Student: How does a binder get a grip on a surface where greasy helical side chains lie among polar groups, loops and a stretch of strand?

Tutor: It has to cover the nonpolar parts closely without stranding polar groups away from water. That is the problem posed by this site on a retrotransposon Copia-like N-terminal domain-containing protein from Saliceae. Every structure and effect we discuss comes from a computed model, and none is measured.

Student: The target sequence is: MADVPEEKSAGNASIPPQYIPVSNTKFEVEKFDGKGNFGMWKCEVMDMLVQMNLDFTLEDKPEDLDEKSWERINRLACSSIRLCLVKDQKYAFSEQNSAKELWQALEDKFMKKSIENRLYFHE

The starting binder, a nanobody, is: QVQLQESGGGLVQAGGSLRLSCAASGSNFIIILSGWYRQAPGKQRELLASIVVYGLTDYADSVKDRFTISRDNAKNTVYLQINSLKPEDTAVYYCNSSAVASPFMNNDYWGQGTQVTVSS

This is the structural model for those sequences.
């Protein structure tokens, strides 16, 4: 296996904060079963998406991105999110056609109740 | 697997310009982030410019006014236009790309480099 050498990829200190270099990593996120802590799971998935530079798919398509690339990238983001769900939850969220729709559907089902409970107990 | 091939280097006189290319090949991959680096003999490799698949760019201060990174997603190719070249720009220029071929895995790939030599 002739992999790219990683020992010399350090030293990005001269690059402004907007640059987020990606390294060879395998991401592990515990699958969400519909009953556990959604807020914690959501944060872990978001961290994965940020590290893969896929978090922009949770918003509208950037104007400067061609449609073919957007469709491929969006499919990847949707697949990545769905693979963080256990099987029955994965099937429950199989109809959304974009990462934005998928993310919103998950939040609609699991986050609104959690937010209401948090606000209630905070007072 | 993704393979990166740099091209466009060579010998050029001070004040000249070159356009470096980094072509990615392989099957079923998406390049999300690319960068251009250089390494002069006896020095550490330095990051010069980066570009994400949706067009956002970033540059090292030392080259900000002279270098321009761009991309052609249809050709899986990233470019570095290097203008107003100086002898201190002499180095091997490397392309790096982060590509995703499967969920949950980011892989960094490096080209073998292209030599840029700037004579006074």
């Amino acid at each position: 296996m002739a992999d790219v050498p990683e020992e010399k990829s350090a030293g990005n200190a001269s690059i402004p904060p907007q640059y987020i270099p990606v390294s060879n990593t395998k991401f592990e996120v515990e699958k969400f079963d519909g009953k556990g802590n959604f807020g914690m799971w959501k944060c872990e998935v978001m961290d994965m998406l940020v590290q893969m530079n896929l978090d922009f798919t949770l918003e509208d398509k950037p104007e400067d991105l061609d449609e073919k690339s957007w469709e491929r990238i969006n499919r990847l983001a949707c697949s990545s999110i769905r693979l963080c769900l256990v099987k029955d939850q994965k099937y429950a969220f199989s109809e959304q056609n974009s990462a934005k729709e998928l993310w919103q559907a998950l939040e609609d089902k699991f986050m609104k109740k959690s937010i209401e409970n948090r606000l209630y107990f905070h007072e | 697997q993704v393979q990166l091939q740099e091209s466009g280097g060579g010998l050029v006189q001070a004040g000249g310009s070159l356009r470096l290319s980094c072509a990615a090949s392989g099957s079923n991959f998406i390049i999300i982030l690319s960068g251009w680096y250089r390494q002069a003999p006896g020095k550490q490799r330095e990051l010069l410019a980066s570009i994400v698949v949706y067009g956002l760019t970033d540059y090292a201060d030392s080259v900000k006014d002279r270098f321009t990174i761009s991309r052609d997603n249809a050709k899986n190719t990233v470019y570095l236009q290097i203008n107003s070249l100086k002898p201190e720009d002499t180095a091997v220029y490397y392309c790096n790309s982060s590509a995703v071929a499967s969920p949950f895995m980011n892989n960094d790939y490096w080209g073998q480099g292209t030599q840029v030599t700037v004579s006074s």

Tutor: We number each chain sequentially, without antibody numbering conventions. Each design is made from the best one so far, the reference, and compared with it.

Student: Does the I32K variant hold on to the target more tightly?

Tutor: Seemingly not; its predicted grip loosens greatly. In the reference, I32 of the binder's CDR1 loop rests against the target's N53 and I73. With lysine, the model finds no trustworthy placement for the binder. I infer that a long, charged side chain is a poor partner for the nonpolar I73. Isoleucine stays.

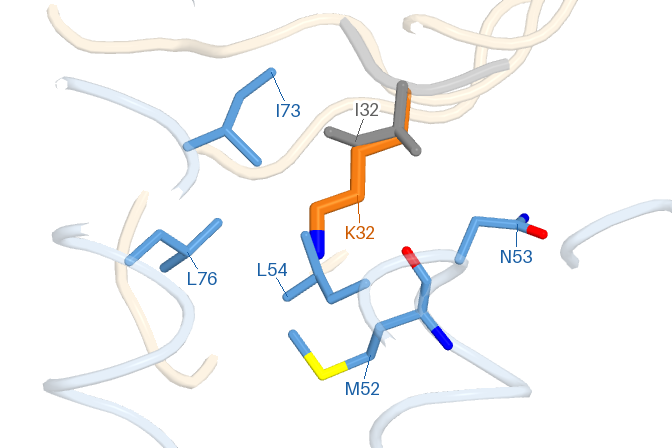
I32K, with the variant laid onto the earlier pose, shows the old side chain in gray, the new in orange and target residues M52, N53, L54, I73 and L76 in blue. The close-ups each come from a single predicted structure, whose polar contacts are dashed; the description keeps to bonds found in a majority of the models.

Student: Does the Y59F variant bind more tightly than the reference?

Tutor: No, predicted binding is essentially unchanged. Binder position 59, in CDR2, makes no lasting contact with the target as either residue. The pose moves, but removing the hydroxyl seems to matter little, so the reference keeps its tyrosine.

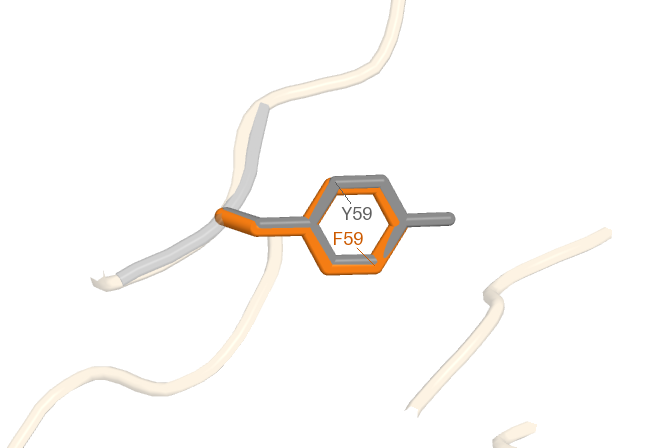
Y59F is shown with the old binder laid onto the new pose and no target residue near enough to draw.

Student: Does N106R push affinity up or down?

Tutor: Up, the model predicts. In the binder's CDR3, N106 touches the target's V22, pairs backbone to backbone with T25 and hydrogen-bonds to the backbone of Q51. Arginine gives up V22, keeps those bonds and adds another to T25. Its reach and hydrogen-bond donors plausibly suit this polar edge, though the pose also shifts and binder P103 gains the target's S79. N106R joins the reference.

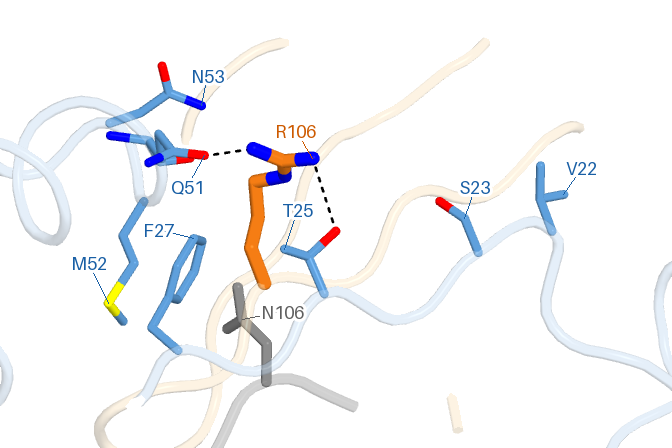
N106R is shown with target residues including V22, T25 and Q51.

Student: Does P103G give a firmer hold?

Tutor: Seemingly not; the modelled hold is far weaker. The proline in CDR3 nestles against the target's helical L76, S79, S80 and L83, whereas glycine only grazes K26, F27, S80 and L83. The binder shifts, its I32 leaves I73, its F104 leaves L83, and R106 loses the added bond to T25. The ring probably both fills space and stiffens the loop, so we retain it.

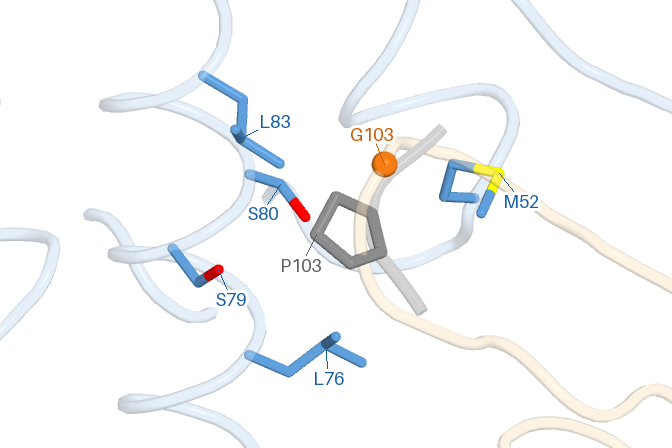
P103G is shown with target residues M52, L76, S79, S80 and L83.

Student: Is Y54M a tighter binder than the reference?

Tutor: No; computed binding is much weaker. Y54 in CDR2 lies against the target's F56, P62 and L65, and methionine reaches only F56 and P62. In the altered pose, binder I32 trades I73 for M52, and framework residue R71 loses its hydrogen bond to the backbone of target D64. A flexible chain may be unable to replace a broad, flat ring. Tyrosine remains.

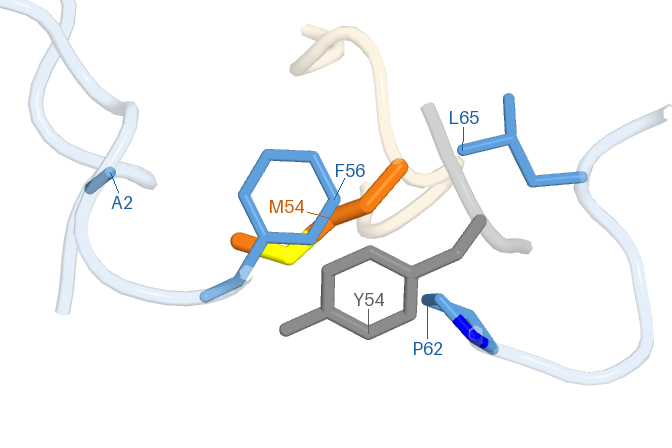
Y54M is shown with target residues including F56, P62 and L65.

Student: Which way does N107S move affinity?

Tutor: Upward, by prediction. The CDR3 asparagine merely brushes S23 and N24 on the target's strand, while serine hydrogen-bonds to N24. The shorter side chain seems to put its polar group at a better distance. Although binder Y54 loses touch with L65, this design becomes the reference.

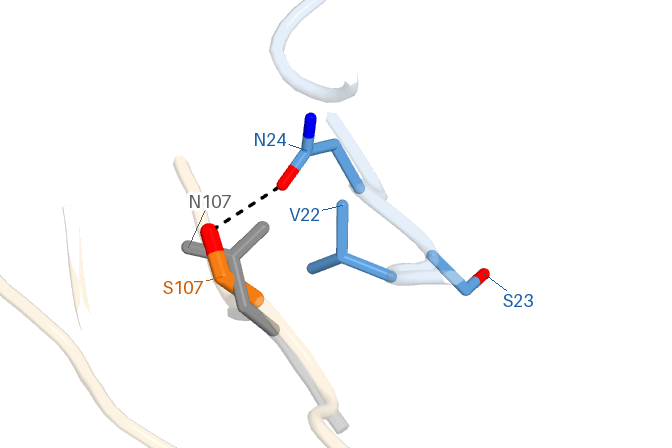
N107S is shown with target residues V22, S23 and N24.

Student: Does the S102G variant grip more tightly?

Tutor: Seemingly not; the predicted grip loosens. Serine and glycine at this CDR3 position both just skim the target's M52 and L76, so the contacts don't explain the loss. Extra loop flexibility is only a guess. We keep serine.

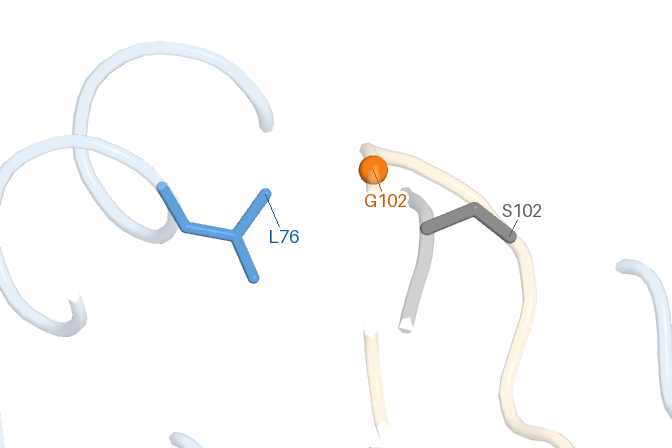
S102G is shown with target residue L76.

Student: Does I30Y bind more tightly than the reference?

Tutor: No; it is predicted to be far weaker. I30 in CDR1 sits against the target's helical R72 and I73, and tyrosine retains only R72. The backbone of binder F29 also loses its hydrogen bond to R72, and binder R71 loses its bond to D64. The large ring probably fits badly and disturbs its neighbours. Isoleucine is retained.

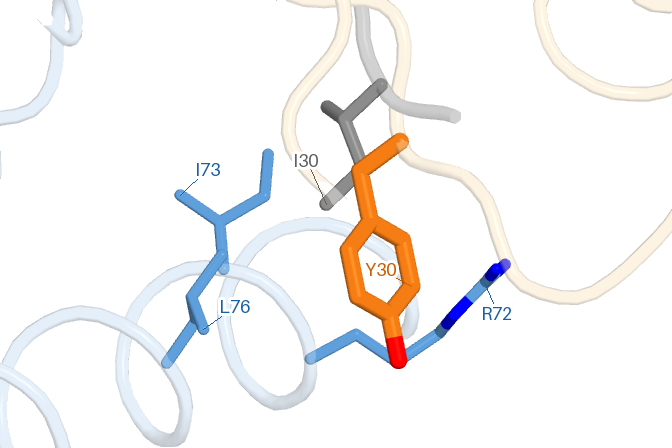
I30Y is shown with target residues R72, I73 and L76.

Student: What is your view of S107E: affinity up or down?

Tutor: Down, in the model. Glutamate gives up serine's hydrogen bond to the target's N24 and only lightly touches S23 and N24, as asparagine did. Both longer residues miss that bond, which suggests that reach matters here. Serine stays.

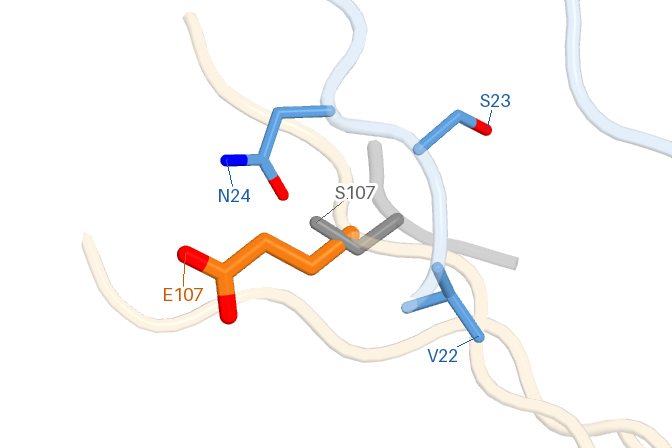
S107E is shown with target residues V22, S23 and N24.

Student: Does the Y54N variant hold the target more firmly?

Tutor: Seemingly not; its expected hold weakens greatly. The reference tyrosine covers the target's F56 and P62, while asparagine meets F56 alone. As with methionine, the pose shifts, binder I32 leaves I73, and the R71 bond to D64 disappears. Since both a greasy and a polar replacement fare badly, I infer that the ring's shape helps seat the binder. We stay with tyrosine.

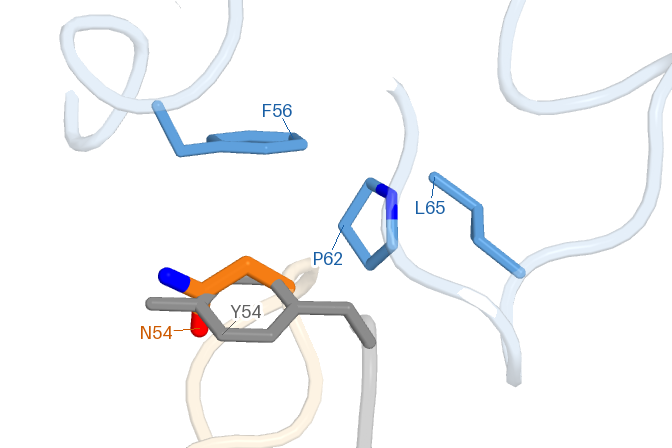
Y54N is shown with target residues F56, P62 and L65.

Student: Compared with the reference, does I32A bind more tightly?

Tutor: No; modelled binding is much weaker. Alanine still touches the target's N53 but falls short of I73. The binder moves, losing the bond from its R71 to D64 and the contact of its P103 with S79. Being nonpolar is apparently not enough without isoleucine's bulk, and the substitution is dropped.

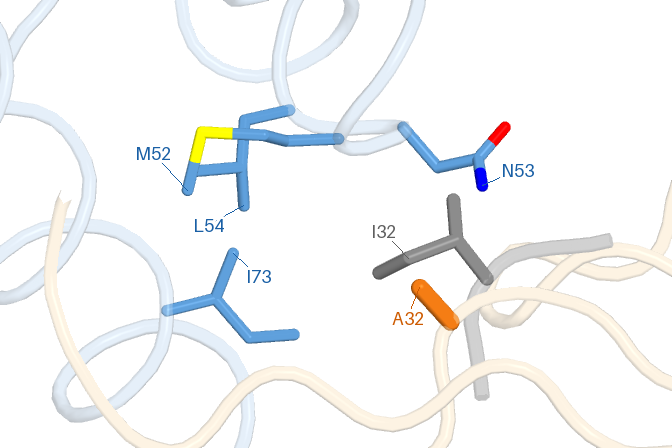
I32A is shown with target residues M52, N53, L54 and I73.

Student: Does F29L raise or lower affinity?

Tutor: Neither, the prediction suggests. F29 in CDR1 hydrogen-bonds to the target's R72 through its backbone, and leucine keeps only a glancing contact there. Neither that bond nor the ring seems essential. With nothing gained, the reference keeps phenylalanine.

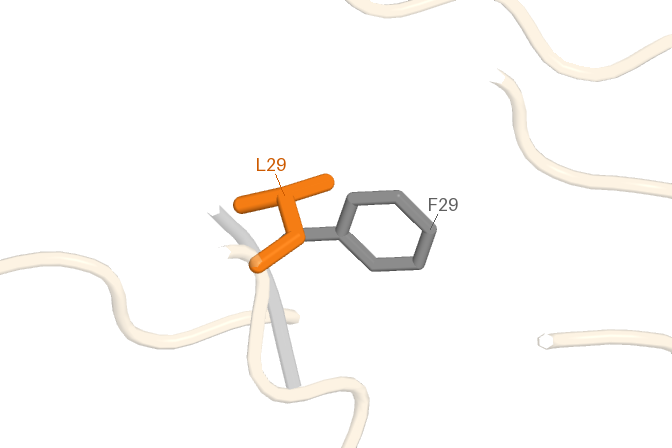
F29L is shown with no target residue close enough to draw.

Student: Does the I30T variant hang on more tightly?

Tutor: Seemingly not; the predicted grip is far looser. Isoleucine lies against the target's R72 and I73, but with threonine the model cannot settle on a convincing arrangement. Threonine is similarly branched, yet smaller and polar. Taken with tyrosine, that suggests a need for nonpolar bulk of about isoleucine's size. I30 remains.

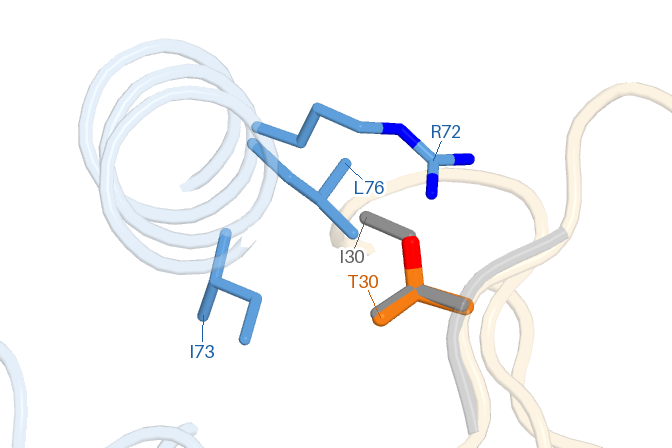
I30T, with the variant laid onto the earlier pose, is shown with target residues R72, I73 and L76.

Student: Is binding tighter with I32S than with the reference?

Tutor: No; it is computed to be much weaker. No dependable pose emerges, so there are no new contacts to compare with isoleucine's on the target's N53 and I73. Lysine, alanine and serine all lack its branched hydrocarbon shape, which I73 seems to call for. We keep I32.

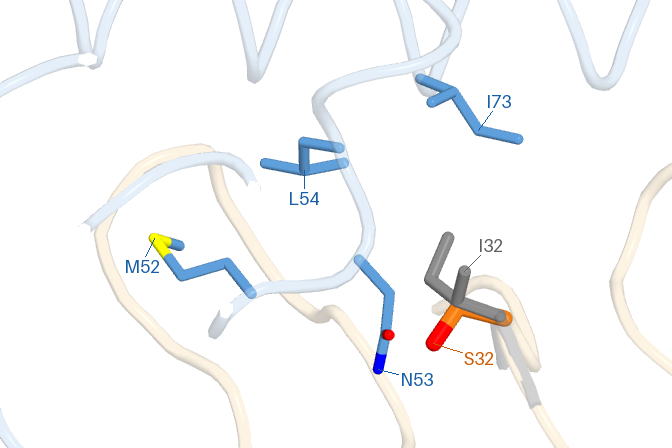
I32S, with the variant laid onto the earlier pose, is shown with target residues M52, N53, L54 and I73.

Student: Does F104L send affinity up or down?

Tutor: Up, according to the model. F104 in CDR3 pairs backbones with the target's F27 and presses against M48, L83 and C84. Leucine keeps the pairing, M48 and L83, exchanges C84 for S80, and adds a hydrogen bond from its own backbone to S80. The smaller nonpolar side chain may let the loop settle closer to the helix. Binder R106 loses its added bond to T25, but F104L enters the reference.

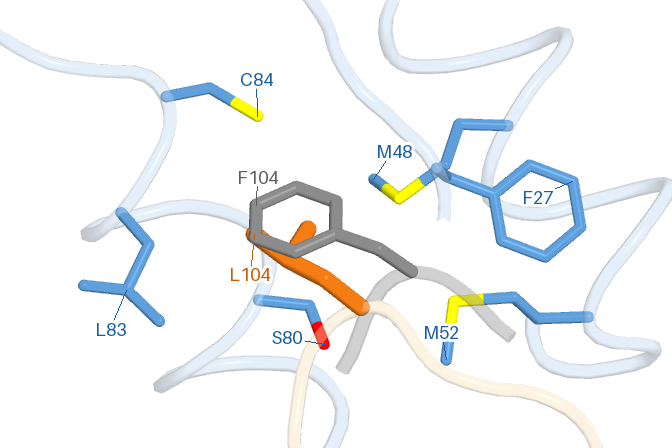
F104L is shown with target residues including F27, M48, S80, L83 and C84.

Student: With L104 in place, does S102G tighten the hold?

Tutor: Seemingly not; the predicted hold stays similar. Either residue again only skims the target's M52 and L76. Elsewhere, binder I30 gains L76 and binder V100 gains L54, which might offset the cost seen earlier. A substitution's effect can depend on its neighbours, but glycine helps in neither setting, so serine stays.

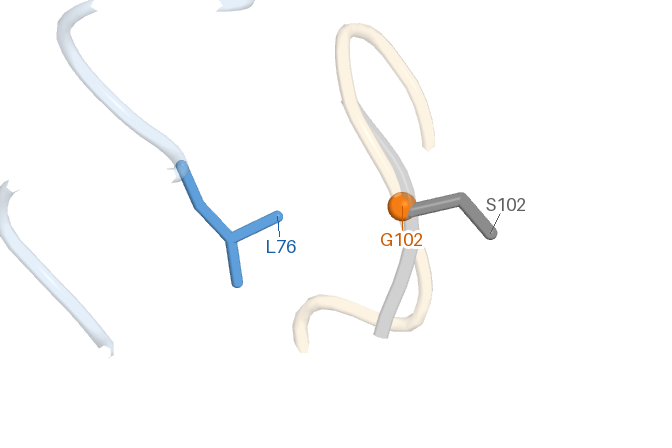
S102G is shown beside target residue L76.

Student: Does the V100L variant bind more tightly than the reference?

Tutor: No, expected binding is about the same. Valine in CDR3 touches the target's L76, whereas leucine meets M52 and L54. Binder V53 exchanges L65 for F56, and binder M105 gains K26. This looks like an even trade, largely among nonpolar surfaces, and we keep valine.

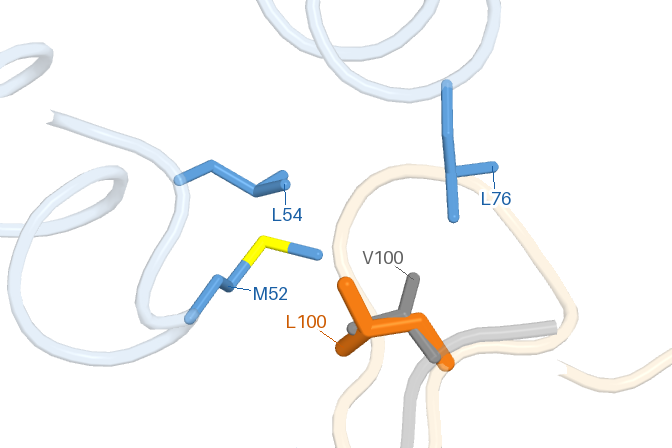
V100L is shown with target residues M52, L54 and L76.

Student: And D108E: does affinity rise or fall?

Tutor: It is predicted to fall. Both acidic residues in CDR3 pair backbone to backbone with the target's S23, and binder R106 even regains its added bond to T25. The contacts leave the loss unexplained. Aspartate is retained.

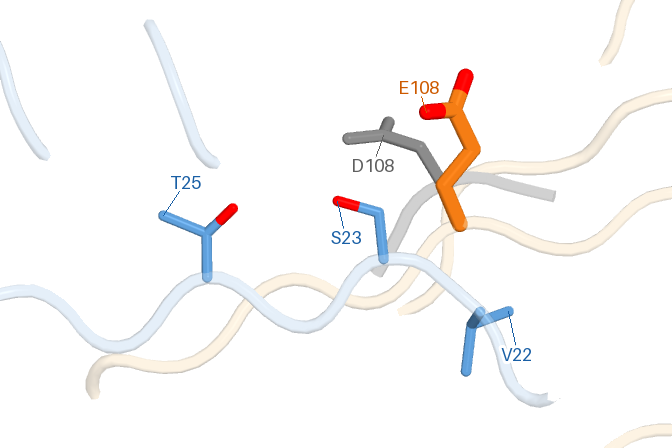
D108E is shown with target residues V22, S23 and T25.

Student: Which design is best overall?

Tutor: The one carrying F104L, N106R and N107S, all in CDR3. It is predicted to bind far better than the start, with a confidently modelled interface.

Its sequence is: QVQLQESGGGLVQAGGSLRLSCAASGSNFIIILSGWYRQAPGKQRELLASIVVYGLTDYADSVKDRFTISRDNAKNTVYLQINSLKPEDTAVYYCNSSAVASPLMRSDYWGQGTQVTVSS

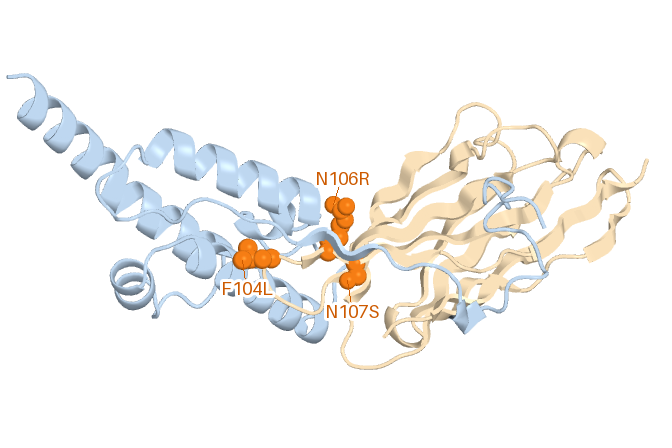
The whole final complex is shown with the target in pale blue, the binder in pale orange and the side chains that differ from the start as orange spheres.

Student: So what does this target want from a binder?

Tutor: The predictions favor closely fitted nonpolar side chains over the helices and the adjoining loop. That means isoleucines at binder positions 30 and 32 against the target's I73, tyrosine at 54 over F56 and P62, proline at 103 against L76 through L83, and leucine at 104 by M48, S80 and L83.

Along the target's strand, they favor hydrogen bonds. The binder's backbone at 104, 106 and 108 pairs with F27, T25 and S23. Arginine at 106 reaches the backbone of Q51, and a short serine at 107 meets N24.

Binder positions 29, 59 and 100 tolerate the conservative substitutions tried. The predictions argue against small, polar or charged replacements for the CDR1 isoleucines, a large ring at 30, removing the ring at 54 or 103, and lengthening 107 or 108 to glutamate.